Student: The target is the bacterial small ribosomal subunit protein uS15: MYNKEIKEEIIKEYQTKEGDTGSPEVQVALLTYRINYLTEHLKSHKNDHHSRRGLFKMIGKRRNLLNYLSNKDIERYRDLIKRLNIRR

The starting binder is this nanobody: EVQLVESGGGVVQPGGSLRLSCAASGFTFISSWMYWYRQAAGIERELIARINIVLNRDYVDSVKGRFTISRDNSENTMYLQMNSLRAEDTGLYYCAKGEGAYSDSEPDIWGQGTLVTVSS

Predicted structure:
Amino acid sequence: MYNKEIKEEIIKEYQTKEGDTGSPEVQVALLTYRINYLTEHLKSHKNDHHSRRGLFKMIGKRRNLLNYLSNKDIERYRDLIKRLNIRR
Amino acid sequence: EVQLVESGGGVVQPGGSLRLSCAASGFTFISSWMYWYRQAAGIERELIARINIVLNRDYVDSVKGRFTISRDNSENTMYLQMNSLRAEDTGLYYCAKGEGAYSDSEPDIWGQGTLVTVSS
Repeated sequence: MYNKEIKEEIIKEYQTKEGDTGSPEVQVALLTYRINYLTEHLKSHKNDHHSRRGLFKMIGKRRNLLNYLSNKDIERYRDLIKRLNIRR
Repeated sequence: EVQLVESGGGVVQPGGSLRLSCAASGFTFISSWMYWYRQAAGIERELIARINIVLNRDYVDSVKGRFTISRDNSENTMYLQMNSLRAEDTGLYYCAKGEGAYSDSEPDIWGQGTLVTVSS
């Protein structure tokens, strides 16, 4: 489940400074949670095409943010990948 | 006080299933990496599964495809669904928590363990 409390805790953990709600780190972390949650949902709800379309959009957005971060600051990108435990 | 309490262990036949639970209290559950370890007699504890705060999951090869780790952040509870159990899965199963968001940290708090026996 994705709710306000979960979102706030992920922001707190991944913020780059106090008050940061929009950095690539925060956005990728929030997307990763939602992607992982929805991926599990779809294993048991294979005909939920609305949720599948939403998943593809989030994966694309995360990829774009990760590409942006890797070009802007490779060390922040490497740290984020390690913290999120994402495979390429 | 930080506590992890495992439950759901028992005796099961080969090919059977069990679901373990780990009830957590005394810390911010949703901000912690969570782990399942197991210990067979005469062997060191081994990490078998972990789940991070963004729901990424890792498993050791010997349980991959048979065990599923999950967490319910609203209930402060972690689970291990164990399917297709084998005799070599017999052992004491521990939940553990890590510090913060980093995967490199060793677990710092451990539960008491719950016994799983797989025998015919």

Every structure and binding outcome here is computed, and none is measured.

The first step is V54M in the binder's CDR2. The valine lies against target A29, T32, Y33 and L84, and its backbone hydrogen-bonds to target N36. What does methionine do?

Tutor: It is predicted to weaken binding greatly, so the starting design remains the running best. No reliable pose emerges. Perhaps a site that accommodates compact valine lacks room for a longer side chain.

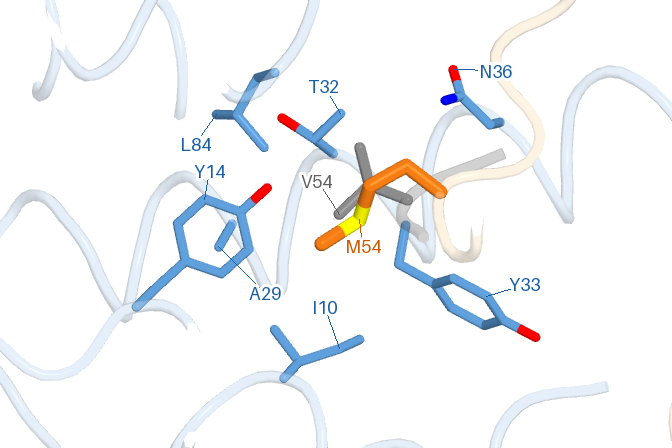
V54M near target A29, T32, Y33 and L84, with the old side chain gray, the new one orange and target residues blue. The close-ups each come from a single predicted structure, whose polar contacts are dashed; a bond that most other predictions lack is treated as absent in the text.

Student: What about S31V/N52M? Binder S31, in CDR1, hydrogen-bonds to target E9, and binder N52, in CDR2, to the backbone of target L84.

Tutor: The calculation strongly disfavors the pair, and it is dropped. The binder's placement becomes uncertain. Both replacements remove polar groups that made hydrogen bonds, so either could be responsible.

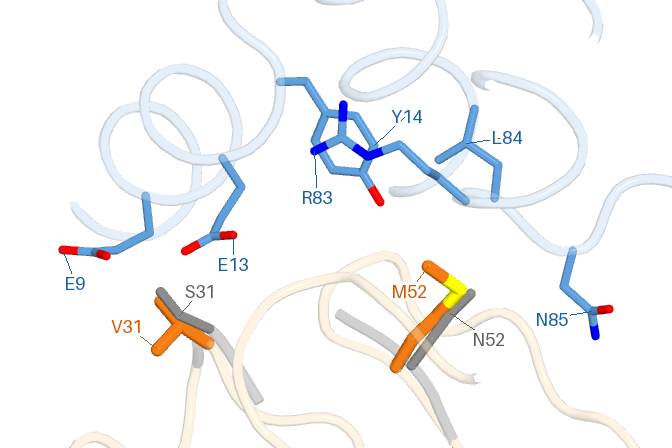
S31V/N52M with target E9, E13, R83 and L84.

Student: Next is N56S in CDR2. The asparagine hydrogen-bonds to target N36 and the backbone of target L84 and N85, and rests against N85.

Tutor: This design is predicted to bind better and becomes the running best. Serine hydrogen-bonds to both the side chain and backbone of target N85. Binder I53 also reaches target I10, and binder Y102 reaches target D79. A smaller residue may let the loops settle more comfortably, even though some hydrogen bonds go.

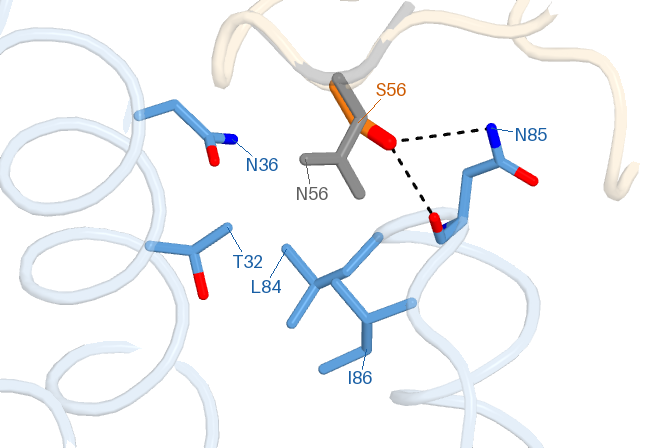
N56S beside target N36, L84 and N85.

Student: E99K/S103P changes CDR3 residues that have no lasting contact with the target. Does that matter?

Tutor: Yes, it is predicted to strengthen binding, and both mutations are kept. The proline sits against target K82, while the new lysine finds no steady partner. Binder N52 shifts its hydrogen bond from the backbone of target L84 to that of R83, and binder S56 releases the backbone of target N85. Proline may stiffen the loop as well as add contact, but the charge reversal could also contribute.

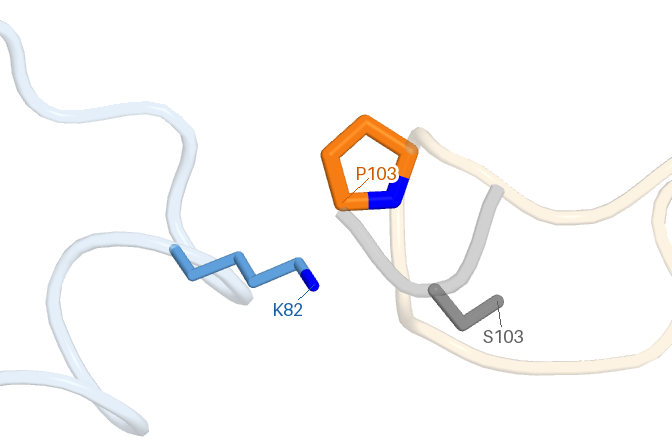
S103P near target K82, with the old binder laid onto the new pose.

Student: And I30R/S56L? Binder I30, in CDR1, leans on target E9, and binder S56 hydrogen-bonds to target N85.

Tutor: That variant is predicted to bind far worse, so the running best stands. There is no dependable pose to inspect. Leucine cannot make serine's side-chain hydrogen bond and may crowd the site, though its effect cannot be separated from arginine's.

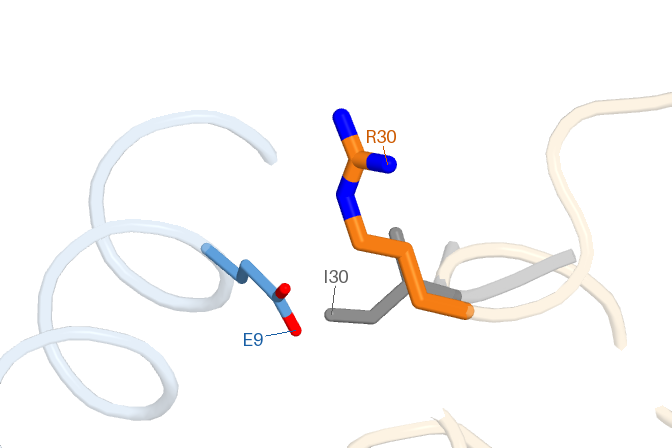
I30R next to target E9.

Student: Binder S31 now rests against target E13. How does S31K fare?

Tutor: Predicted binding is essentially unchanged, and serine stays. Despite the glutamates nearby, the lysine ends up close to target K12, another positive charge. Binder D104 loses its salt bridge to target K82, while binder S56 regains the backbone of target N85. These changes may roughly cancel.

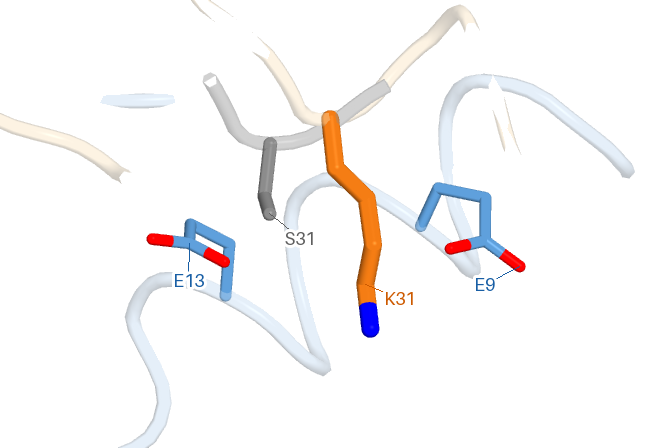
S31K with target E9 and E13.

Student: Then comes I53L/A101S. Binder I53, in CDR2, contacts target E9 and I10, while binder A101, in CDR3, only grazes target E13 and R83.

Tutor: The pair is favored by the calculation and joins the running best. Leucine lies against target I10 and E13, and serine hydrogen-bonds to target E13 and R83. Binder S56 settles against target N85, though binder N52 loses its bond to the target backbone. A small hydroxyl linking oppositely charged side chains is a plausible gain, but this step isolates neither mutation.

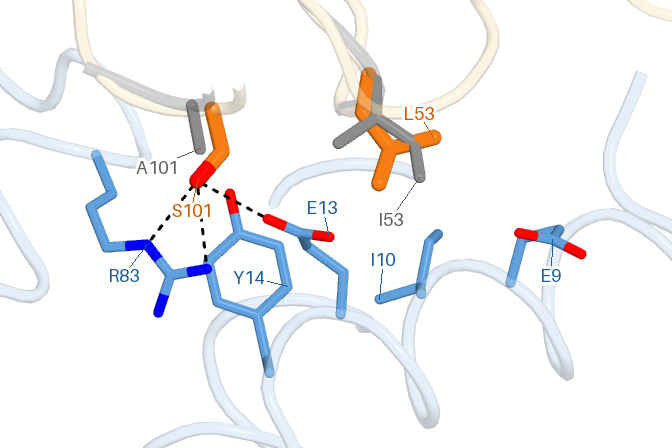
I53L/A101S among target E9, I10, E13 and R83.

Student: What happens with L53I/P103S? The leucine touches target I10 and E13, and the proline touches target K82.

Tutor: It is predicted to weaken binding, so neither reversal is kept. Isoleucine returns to target E9 and I10, and serine only brushes target K82 and N85. Binder Y102 also loses target K82, and binder framework residue N73 loses target I6. Looser packing around that lysine could explain the result, although position 53 changes too.

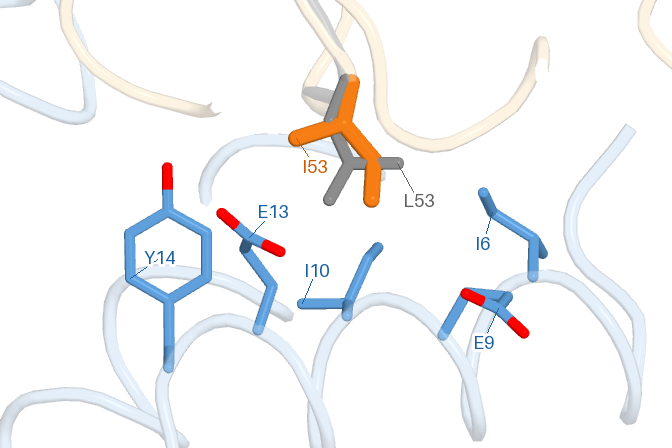
L53I near target E9, I10 and E13.

Student: Binder W33, in CDR1, lies against target N85. What does W33Q do?

Tutor: The calculation shows little preference, and tryptophan is retained. Glutamine makes no steady contact, and binder S56 and D58 lose hydrogen bonds to target N85. Meanwhile binder I30, N52 and L53 gain contacts with target E5, L84 and Y14, respectively, which may compensate.

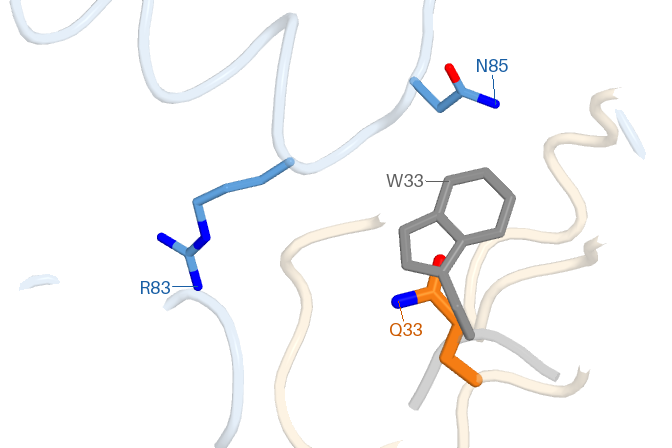
W33Q beside target R83 and N85.

Student: How about L53I/S56N? Binder L53 meets target I10 and E13, while binder S56 touches and hydrogen-bonds to target N85.

Tutor: This is predicted to bind much worse and is set aside. Isoleucine contacts target E9 and I10, and asparagine recovers its bonds to target N36 and the backbone of L84 and N85. Those contacts do not explain the drop, but it agrees with the earlier preference for serine at binder position 56.

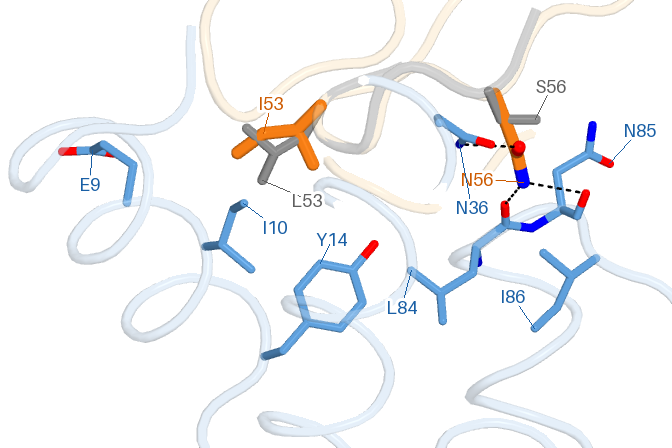
L53I/S56N with target E9, I10, N36, L84 and N85.

Student: L53I/S56L starts from those same residues and contacts. What is the result?

Tutor: It too is strongly disfavored by the calculation, leaving the running best intact. Isoleucine again meets target E9 and I10. The new leucine touches target N85 without a hydrogen bond, and binder W33 loses contact there. Since polar asparagine also fares poorly, size may matter at position 56 as well as hydrogen bonding.

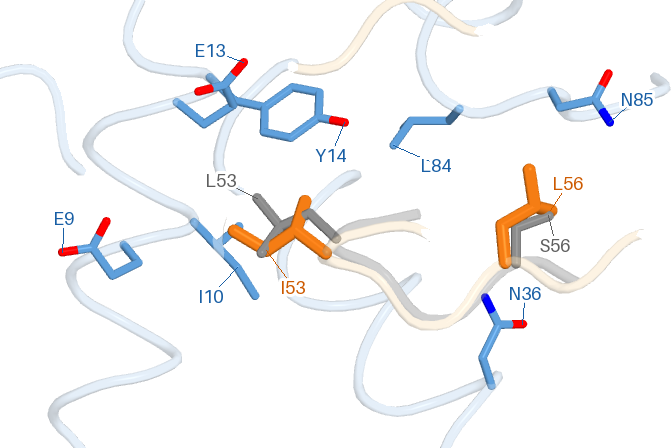
L53I/S56L with target E9, I10 and N85.

Student: Next is S101A/S105R in CDR3. Binder S101 hydrogen-bonds to target E13 and R83, while binder S105 has no regular target partner.

Tutor: The design is predicted to bind worse, so both serines stay. Alanine still touches target E13 but cannot make those hydrogen bonds, and arginine gains no steady contact. The missing hydroxyl at 101 is the likeliest cause, though the added charge may play a part.

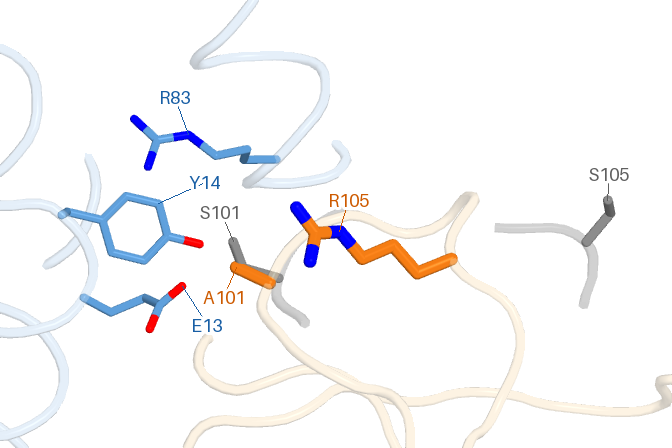
S101A/S105R with target E13, Y14 and R83.

Student: And P103L alone, where the proline rests on target K82?

Tutor: The calculation disfavors it, and proline remains. Leucine scarcely reaches target K82. Binder S101 loses its hydrogen bond to target R83, and binder Y102 its packing against target D79. This suggests that proline holds CDR3 in a shape that positions its neighbors, which a flexible hydrophobic residue does less well.

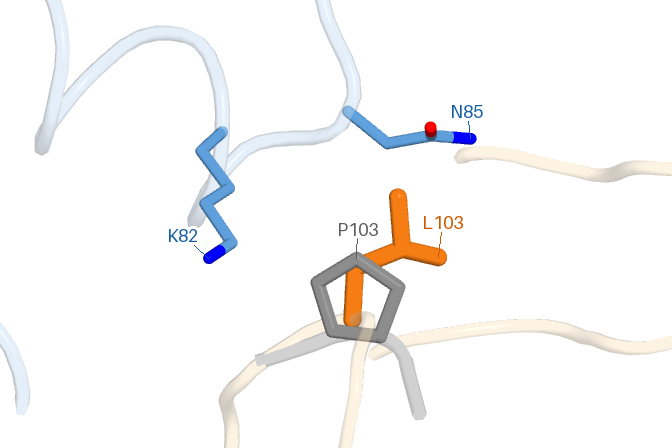
P103L near target K82 and N85.

Student: What about S56L/Y102W? The serine hydrogen-bonds to target N85. The CDR3 tyrosine lies along target D79, K82 and R83 and hydrogen-bonds to D79.

Tutor: Together they are predicted to weaken binding sharply, and neither is kept. Leucine touches target N85 without bonding to it, and tryptophan keeps target K82 and R83 but loses D79. Every variant carrying S56L fares badly, so tryptophan's own effect is unclear.

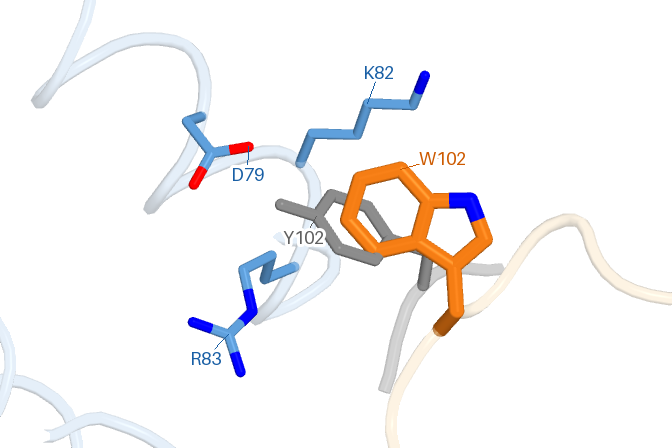
Y102W beside target D79, K82 and R83.

Student: Binder I30 still leans on target E9. How does I30N do?

Tutor: It is predicted to bind better and becomes the running best. Asparagine hardly touches target E9, but binder N73 trades its contact with target I6 for a hydrogen bond to E9. Binder S31 gains a hydrogen bond to target E13, and binder N52 to the backbone of target L84. The benefit looks indirect, perhaps because removing a greasy side chain lets polar neighbors approach this acidic helix.

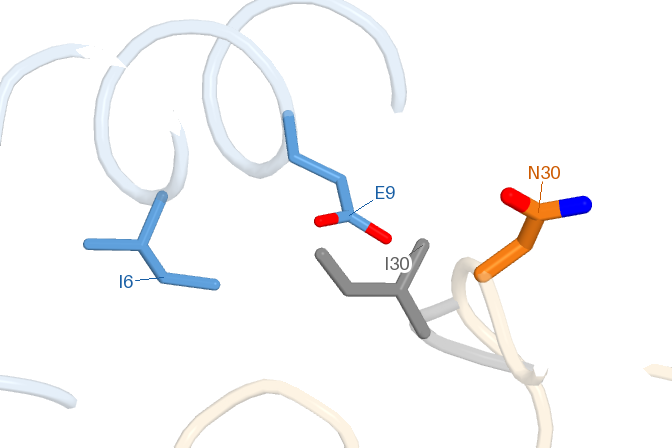
I30N near target I6 and E9.

Student: What of S31N/L55V? Binder S31 hydrogen-bonds to target E13, and binder L55, in CDR2, nestles against target Y33 and Y37.

Tutor: The pair is heavily disfavored by the calculation and is discarded. No trustworthy pose results. Valine may be too short to reach the tyrosine rings, or asparagine may fit poorly beside the glutamate.

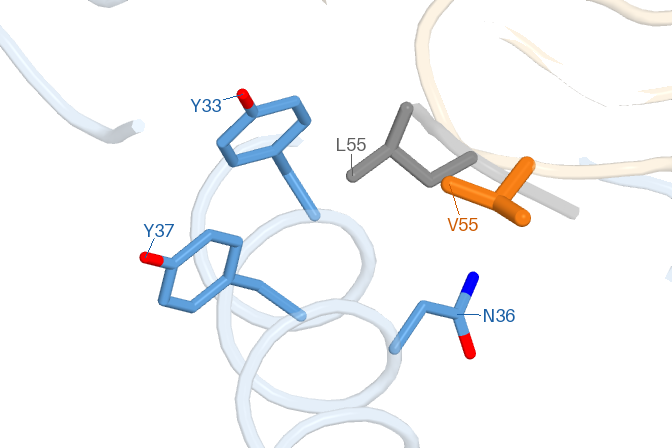
L55V with target Y33, N36 and Y37.

Student: And L53I by itself, replacing the leucine against target I10 and E13?

Tutor: It is predicted to bind about equally well, so leucine stays. Isoleucine contacts target I6, E9 and I10, and this patch seems to accept either shape. The earlier losses involving L53I therefore probably owe more to the accompanying mutations at 56 and 103, although those designs lack I30N.

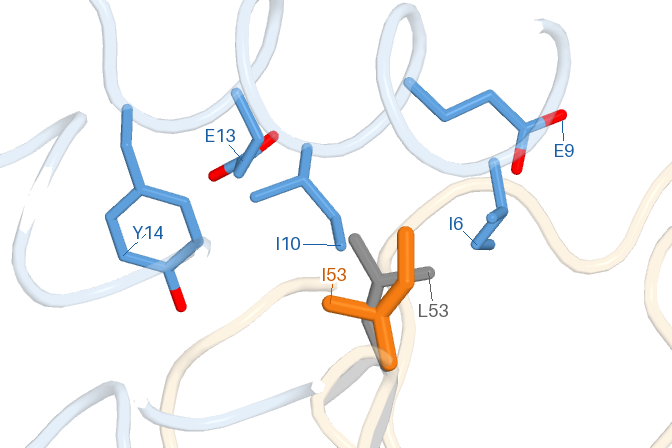
L53I among target I6, E9, I10 and E13.

Student: Which design is best overall?

Tutor: The one carrying I30N/I53L/N56S/E99K/A101S/S103P. It is predicted to bind far better than the start, with a confidently modelled interface.

Its sequence is: EVQLVESGGGVVQPGGSLRLSCAASGFTFNSSWMYWYRQAAGIERELIARINLVLSRDYVDSVKGRFTISRDNSENTMYLQMNSLRAEDTGLYYCAKGKGSYPDSEPDIWGQGTLVTVSS

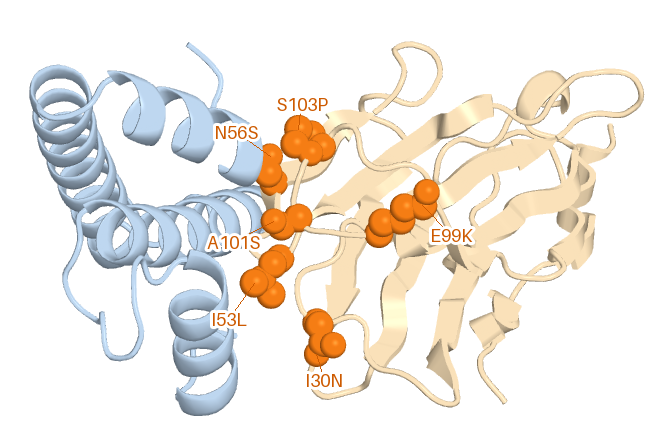
The final complex, with the target pale blue, the binder pale orange and side chains that differ from the start as orange spheres.

Student: What does this target want from a binder?

Tutor: The predictions favor a hydrophobic center in CDR2: leucine or isoleucine at 53 against target I10, compact valine at 54 against target T32, Y33 and L84, and probably leucine at 55 against target Y33 and Y37. Beside it, they favor a small hydrogen-bonding serine at 56, facing target N85.

In CDR3, the favored combination is serine at 101 linking target E13 and R83, tyrosine at 102 reaching target D79, and proline at 103 against target K82. In CDR1, asparagine is preferred to isoleucine at 30, while S31K and W33Q make little difference.

The predictions argue against methionine at binder position 54, larger residues at 56, and replacing the proline at 103. With less certainty, since the evidence comes from paired mutations, they also discourage shortening binder L55 or removing the polar groups of binder N52 and S101.